Reshaping a Minibinder Against a Paenibacillus Integrase

Our target was a site-specific integrase from Paenibacillus, or possibly one domain of it: MTKINELIEDFRLNQEILGREERYIDLCLFRLYRWEEFTVKVLGVAETEDVTPLHIKKYIQERQRVGKEVNRTINNNIATLKVFFQYLVNEELLMNRIIQCGGLEI

We began with this 89-residue minibinder: MNLTRKIRRLIEQLIEEIIEATKGSDLARFAKENASFIIHVANEMSPNNPKYVAAKARFKRMGFSDDEAQARGLALVAMQKTAELEAAQ

Backbone model:
């Protein structure tokens, strides 16, 4: 089981390897770490596989009510979360293929 | 920078002190919401970052120990960067 913060750091490295601009990466990490802080400290969810759509909806509500964020900012938060979770899905698929090719079948 | 456990704890304690001292304010909300990113920025900060070097030196002149001045300098500069990104989002 991998902690959310460790996966955010893996995402950062991935984005650097892809050659993304530093400002873009910084904005993504700012958004992801704020989401992680709420998800861990308020919702009590420490691992990405335990994150549900309801947890995401609660975070968006928090940004709207408490953060008072306008729709553009909310949409940027959602877009960053989508990029992050798509990265996690892609890494899981790659890892499963490596296990199948390189070792004992499960 | 790769923070030691001691320096990381000092930064975390400072963030909690700010939250409690300014309870109910926008500063308290900012510190609470961004605590993890502030730590991330502090951990990735170059030891030669000129803002950090200047901030640490100022805290040492005020009489803080080397470790306390390091933690305060890192936290100050990390919070400034976090505020800049919040304004830019």
């Amino acid at each position: 089981m991998t902690k959310i913060n460790e996966l955010i750091e893996d995402f950062r490295l991935n984005q650097e390897i892809l050659g993304r601009e530093e400002r873009y990466i910084d904005l993504c990490l700012f958004r992801l770490y704020r989401w992680e802080e709420f998800t861990v400290k308020v919702l009590g969810v420490a691992e990405t596989e335990d994150v549900t759509p309801l947890h995401i909806k609660k975070y968006i509500q928090e940004r709207q009510r408490v953060g008072k964020e306008v729709n553009r900012t909310i949409n940027n938060n959602i877009a960053t979360l989508k990029v992050f979770f798509q990265y996690l899905v892609n890494e899981e698929l790659l890892m499963n293929r490596i296990i199948q090719c390189g070792g004992l079948e499960i | 920078m790769n923070l030691t456990r001691k320096i990381r704890r000092l930064i975390e304690q400072l963030i909690e002190e700010i939250i409690e001292a300014t309870k109910g304010s926008d500063l308290a909300r900012f510190a609470k919401e961004n605590a993890s990113f502030i730590i991330h920025v502090a951990n990735e900060m170059s030891p030669n970052n000129p803002k950090y070097v200047a901030a640490k030196a100022r805290f040492k002149r005020m009489g803080f120990s080397d470790d306390e001045a390091q933690a305060r300098g890192l936290a100050l500069v990390a919070m400034q960067k976090t505020a800049e990104l919040e304004a830019a989002q």

The site was largely helical. The binder's second helix laid Phe37 against target Leu29, Phe30 and Tyr33, and its fourth helix set Leu85 against target Asp26, Leu27 and Phe30. Charged target residues surrounded this patch. Nothing here was measured; every structure and outcome was a prediction. Each candidate was compared with the parent sequence, meaning the best design up to that point.

The first candidate combined N34E and E86R. Binder Asn34 had hydrogen-bonded to target Arg34, while Glu86 formed a salt bridge with that arginine and touched target Phe30. The resulting binder was predicted to be a far weaker hit than the parent sequence. It could not be placed reliably, perhaps partly because position 86 now brought positive charge toward an arginine.

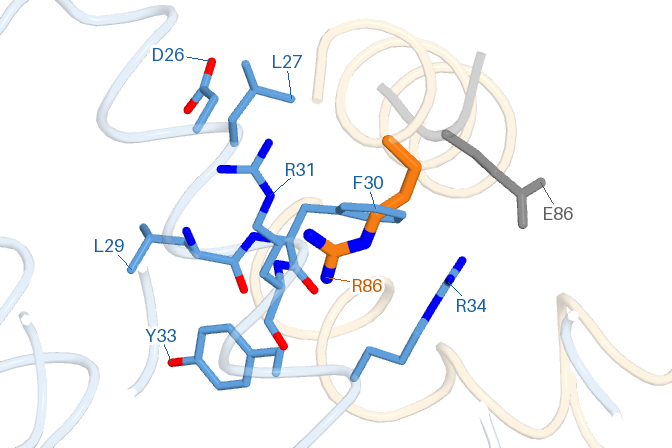
E86R overlaid on the parent pose near target Phe30 and Arg34, with the old side chain gray, the new one orange and target residues blue. These views use one predicted model apiece and draw its polar contacts as dashes; some don't hold up in repeat predictions, and the text doesn't count them.

Next came N34Q and L85M, changing that same asparagine and the leucine lying against target Asp26, Leu27 and Phe30. Were the binder to take on both, the expected result would be a large loss of binding. No convincing complex emerged. Both substitutions were conservative, suggesting that shape mattered at one position or both.

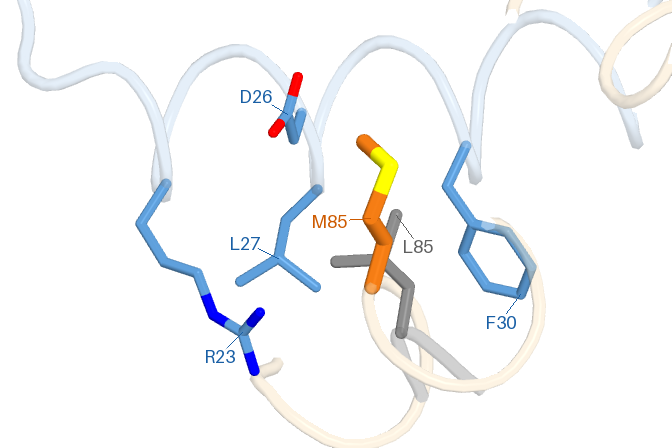
L85M overlaid on the parent pose beside target Asp26, Leu27 and Phe30.

L10R, A35P and E44R came together. Binder Leu10 had no steady contact, Ala35 grazed target Glu37, and Glu44 sat near the similarly charged target Glu9. The trio was predicted to make a far tighter binder, and this became the parent sequence. Arg10 stayed off the interface, Pro35 rested on target Glu37, and Arg44 formed a salt bridge with target Glu16 while lying against target Arg12, despite their shared charge. Removing an acid from acidic surroundings plausibly helped, though no substitution was isolated.

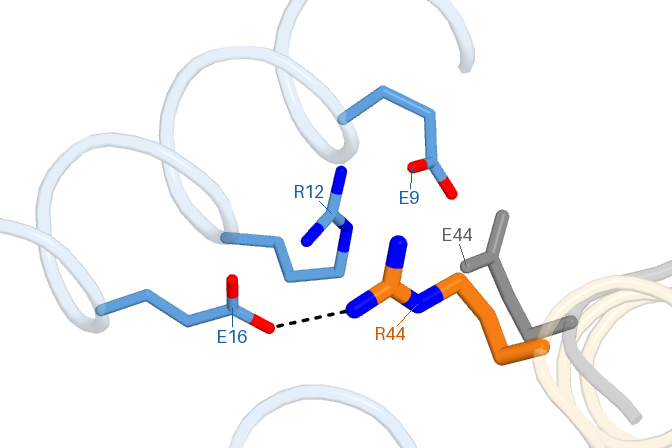
E44R with target Glu9, Arg12 and Glu16.

N34T and F37K replaced the asparagine touching target Phe30 and Arg34 and the ring contacting target Leu29, Phe30 and Tyr33. The computed effect on affinity was severely detrimental. No dependable pose was found, and putting a charge against that hydrophobic patch was a likely contributor.

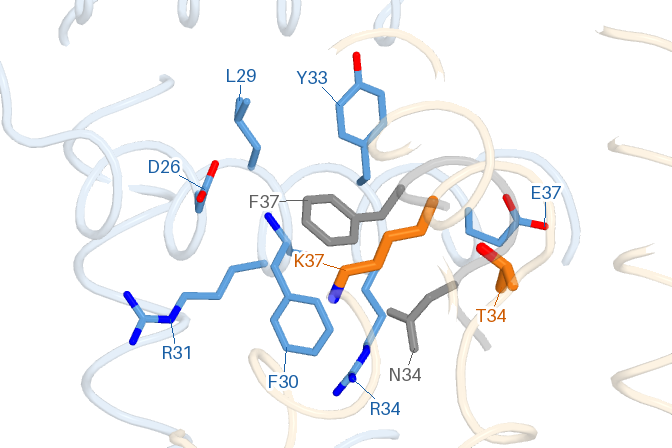
F37K and N34T overlaid on the parent pose near target Leu29, Phe30, Tyr33 and Arg34.

R61K changed a third-helix arginine with no lasting target contact. The binder with this substitution was modelled as a comparable hit, and the parent sequence was kept. The lysine also stayed clear of the target and preserved the charge, which probably explained the tie.

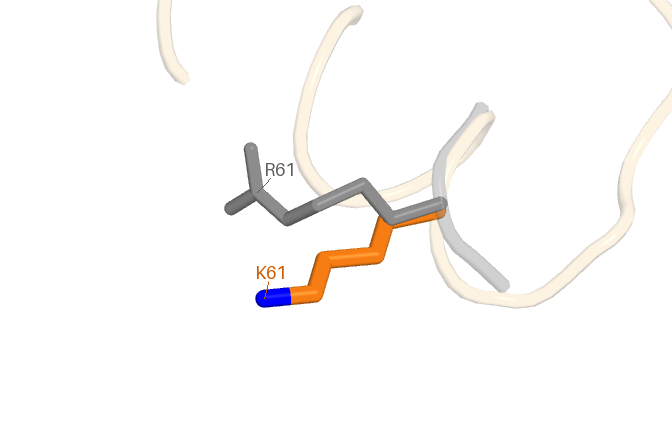
R61K, with no target residue near enough to draw.

L85S and E86M altered two binder residues touching target Phe30, the glutamate also pairing with target Arg34. Adopting them would, by prediction, bring a large loss of binding. The binder's placement became uncertain, presumably because it gave up a hydrophobic contact and a charge pair together.

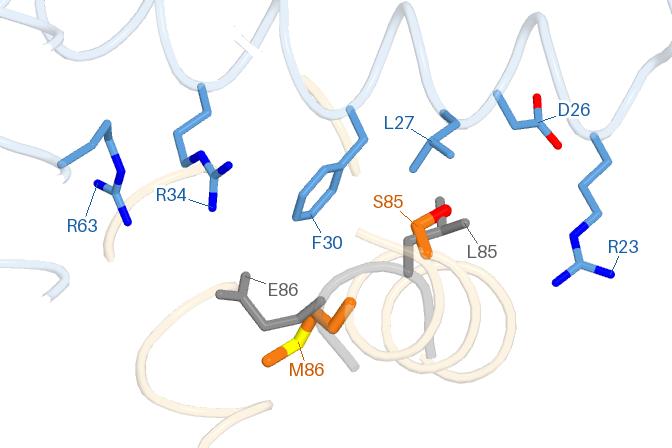
L85S and E86M with target Leu27, Phe30 and Arg34.

L85A, E86F and Q89E changed those positions again, along with terminal Gln89, which had touched target Phe30 and Thr73 and hydrogen-bonded to target Glu69. In the model, they made a far looser binder. Ala85 kept only its contact with target Phe30, and Phe86 lost the salt bridge. Glu89 paired with target Arg34 and bonded to target Asn77, but approached the negative Glu69. The gains apparently could not offset the losses.

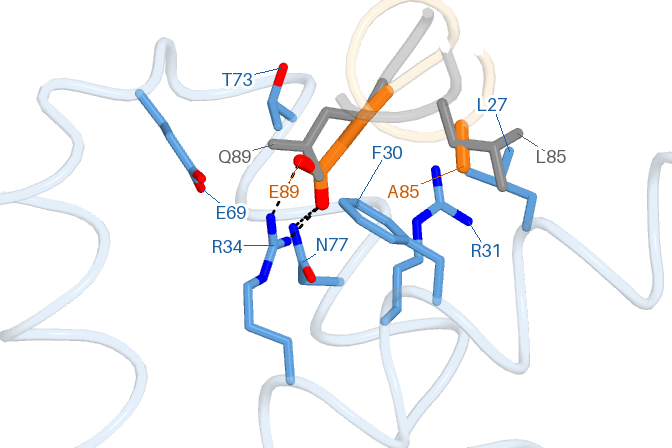
Q89E and L85A with target Leu27, Phe30, Arg34 and Glu69.

D26E and F64Y involved a second-helix aspartate and a loop phenylalanine, neither in steady contact with the target. The predicted effect on affinity was beneficial, and both were carried forward. Neither new side chain engaged the target. Binder Thr82 regained contact with target Phe30 as Asn34 lost it, which did not clearly explain the gain.

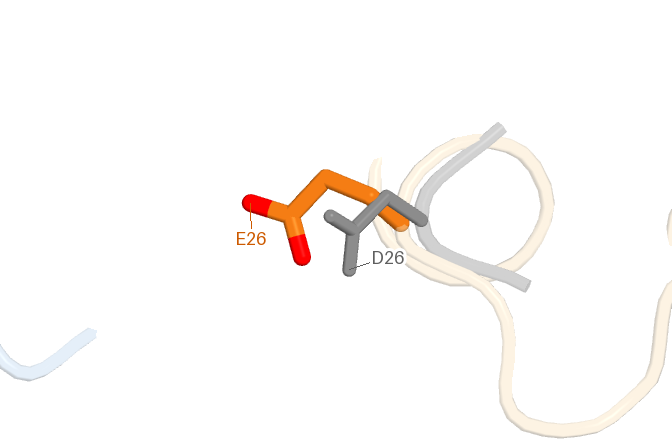
D26E on the binder, with no target residue in drawing range.

F37E, on its own, exchanged the ring lying against target Leu29, Phe30 and Tyr33 for an acid. This candidate was computed to be a far weaker hit. It had no trustworthy pose, supporting the inference that this patch needed a nonpolar partner.

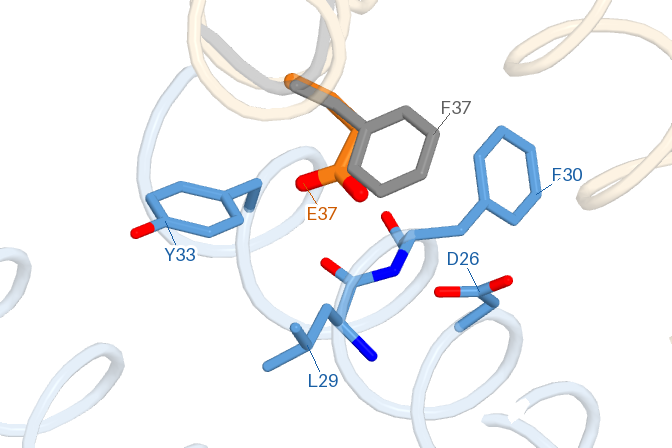
F37E overlaid on the parent pose against target Leu29, Phe30 and Tyr33.

E33A, R44P and E86F replaced the binder's salt-bridge partners for target Arg63, Glu16 and Arg34, respectively. Were the binder to take on all three, we would expect a large loss of binding. Ala33 touched target Glu37, Pro44 made no steady contact, and Phe86 stayed on target Phe30. The missing bridges might have contributed, as might proline's tendency to disrupt a helix.

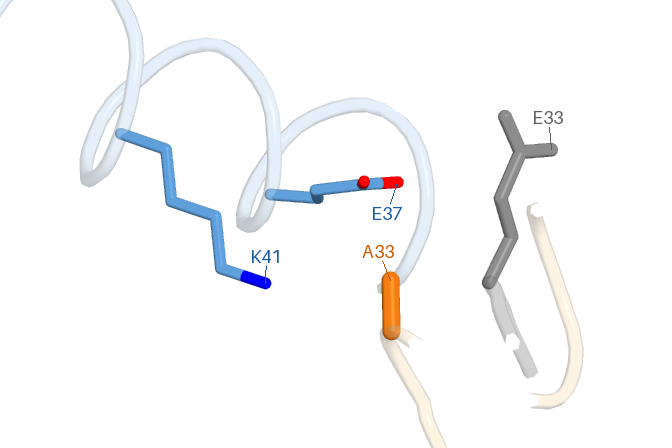
E33A near target Glu37 and Lys41, with the parent binder overlaid on the new pose.

A75L enlarged a fourth-helix alanine that had no regular contact with the target. It was predicted to make the binder far tighter, and it joined the parent sequence. Leu75 made no steady target contact either, so the interface offered no explanation. Better packing within the binder was one possibility.

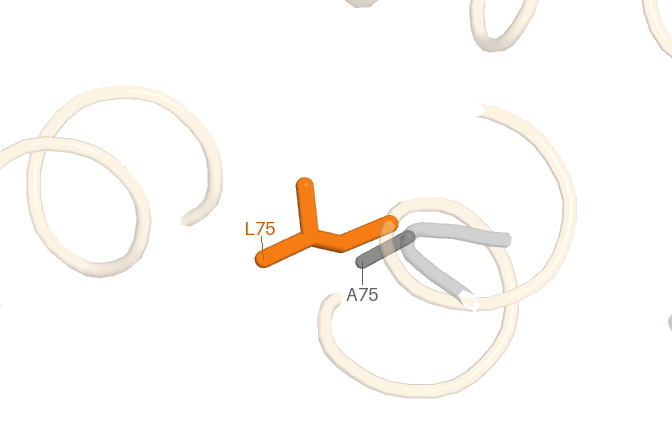
A75L, with no target residue close enough to show.

R44L and L85H changed the arginine beside target Arg12 and Glu16 and the leucine on target Asp26, Leu27 and Phe30. The modelled effect on affinity was strongly detrimental. No reliable complex formed. Polar histidine may have suited the leucine's surroundings poorly, but either substitution could have been responsible.

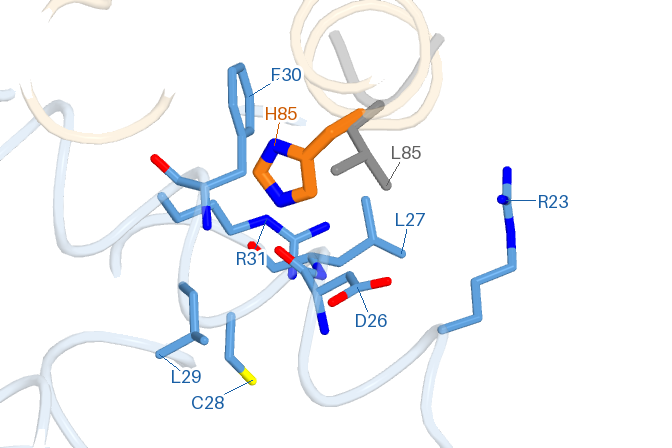
L85H overlaid on the parent pose near target Asp26, Leu27 and Phe30.

R44F changed only the arginine that paired with target Glu16. The binder with phenylalanine there was a far weaker predicted hit. The ring still lay against target Arg12, but the salt bridge vanished and the pose shifted. A hydrophobic group seemed ill suited to this charged neighbourhood.

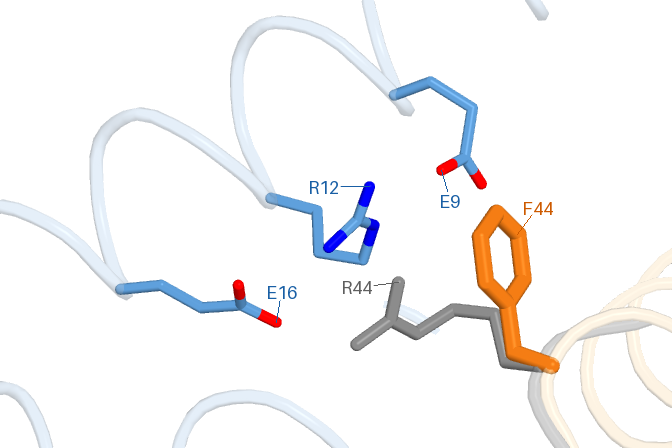
R44F with target Glu9, Arg12 and Glu16.

E33Q, F37W and E86F altered the partner of target Arg63, the ring on the hydrophobic patch, and a glutamate touching target Phe30. Taking these on would be expected to cause a large loss of binding. Trp37 and Phe86 kept their predecessors' neighbours, whereas Gln33 merely brushed target Glu37. The lost salt bridge was one suspect, and added bulk another.

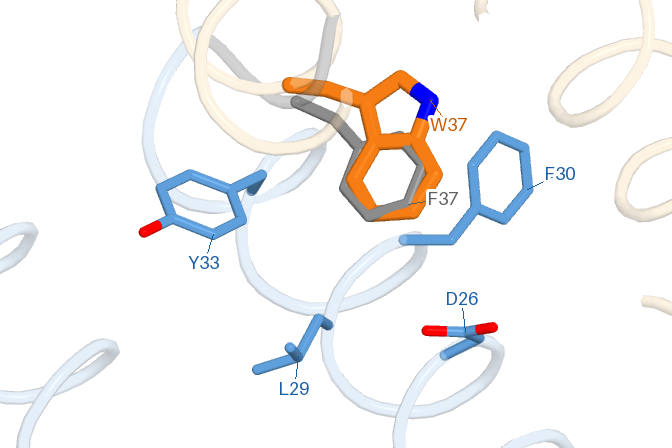
F37W against target Leu29, Phe30 and Tyr33.

P35V, E86F and Q89R followed. Binder Pro35 had rested on target Glu37 and Glu86 on target Phe30, while Gln89 hydrogen-bonded to target Arg34 and Glu69. Together they were predicted to make a looser binder. Val35 made a backbone hydrogen bond with target Glu37, and Phe86 remained on target Phe30. Arg89 paired with target Glu69 but approached target Arg34, where repulsion may have outweighed the gain.

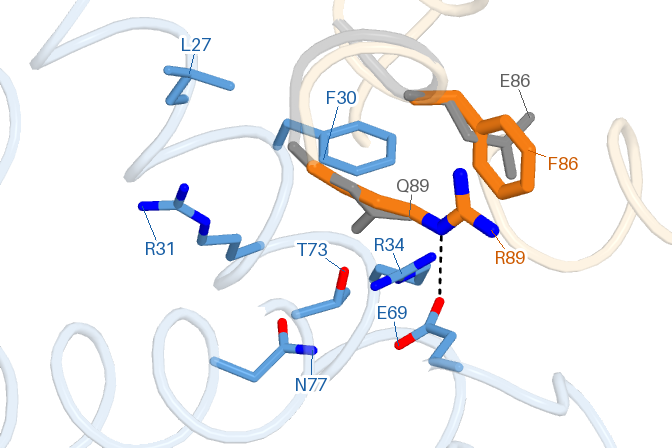
Q89R and E86F with target Phe30, Arg34 and Glu69.

T82W replaced a small fourth-helix residue touching target Phe30. The expected effect on affinity was heavily detrimental. Trp82 kept that contact, while binder Asn34 gained contacts and Ser36 lost its hydrogen bond to target Glu36. The large ring may have disturbed how the second helix sat.

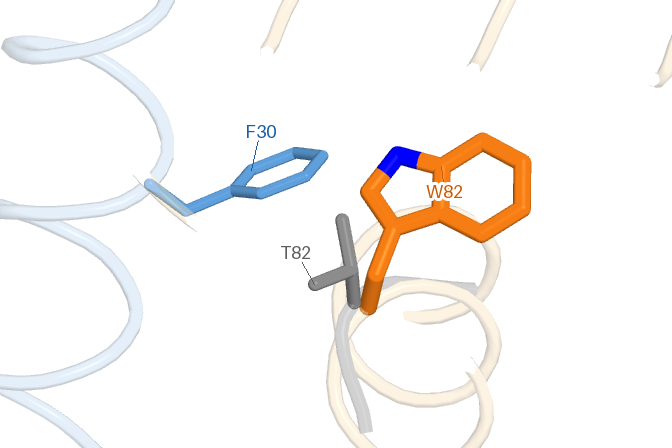
T82W beside target Phe30.

E33R and Q89Y changed the glutamate paired with target Arg63 and the glutamine linking target Arg34 and Glu69. This binder was modelled as a far weaker hit. Tyr89 made extensive contacts, including hydrogen bonds to target Glu69 and Asn77, but binder Leu85 came off target Phe30. Arg33 lost the salt bridge and sat near target Arg34, so charge reversal plausibly contributed.

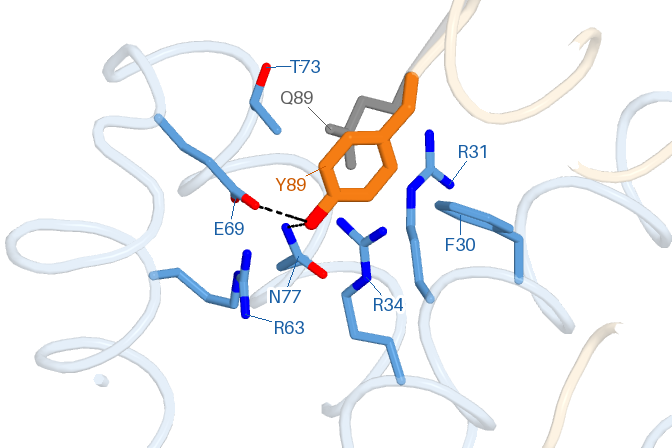
Q89Y with target Phe30, Arg31, Glu69, Thr73 and Asn77.

Q89V altered that terminal glutamine alone, with its bonds to target Arg34 and Glu69. Were the binder to adopt it, the predicted result would be a loss of binding. Val89 touched only target Phe30, suggesting that glutamine's reach and hydrogen bonding had been useful.

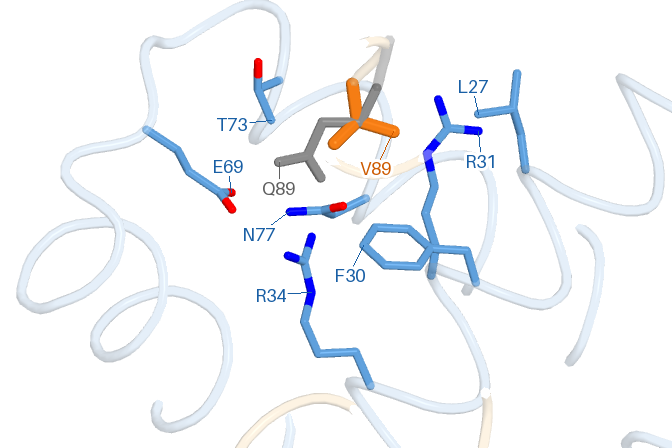
Q89V with target Phe30, Arg34, Glu69 and Thr73.

R44H replaced the arginine contacting target Arg12 and Glu16. Essentially no effect on affinity was predicted, and the parent sequence stayed. His44 only grazed target Glu9 and Arg12. The salt bridge therefore seemed dispensable, and histidine's polarity may explain why it was tolerated where phenylalanine was not.

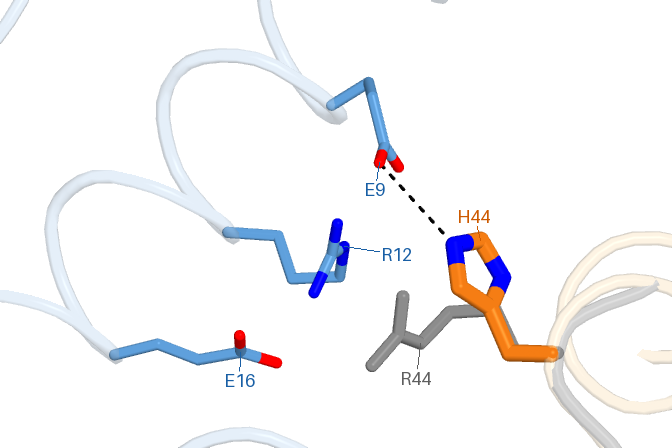
R44H with target Glu9, Arg12 and Glu16.

The best design carried L10R, D26E, A35P, E44R, F64Y and A75L, and was predicted to bind far better than the starting one: MNLTRKIRRRIEQLIEEIIEATKGSELARFAKENPSFIIHVANRMSPNNPKYVAAKARFKRMGYSDDEAQARGLLLVAMQKTAELEAAQ

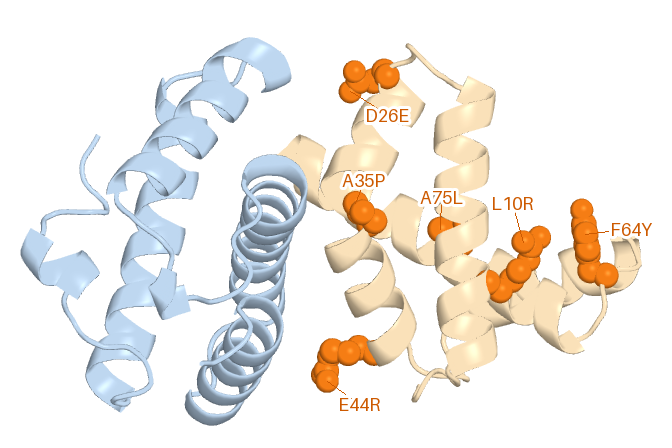
The final complex, with the target pale blue, the binder pale orange and side chains that differ from the start as orange spheres.

So what did this target want? The predictions favored hydrophobic cover around target Phe30, supplied by binder Phe37 and Leu85, with compact Thr82 alongside. Around that core, they favored binder Glu33 facing target Arg63, Gln89 reaching target Arg34 and Glu69, and a polar, non-acidic residue at 44, either arginine or histidine. Binder Asn34, Pro35 and Glu86 were also retained, although these, like Glu33 and Leu85, were only changed in combination. Binder Ser36 and His40 contacted the target but were never varied.

The predictions argued against charge at binder position 37, bulk at 82, phenylalanine at 44 and valine at 89, and more tentatively against giving up the acids at 33 and 86. They also rewarded changes away from the interface, most clearly leucine at 75.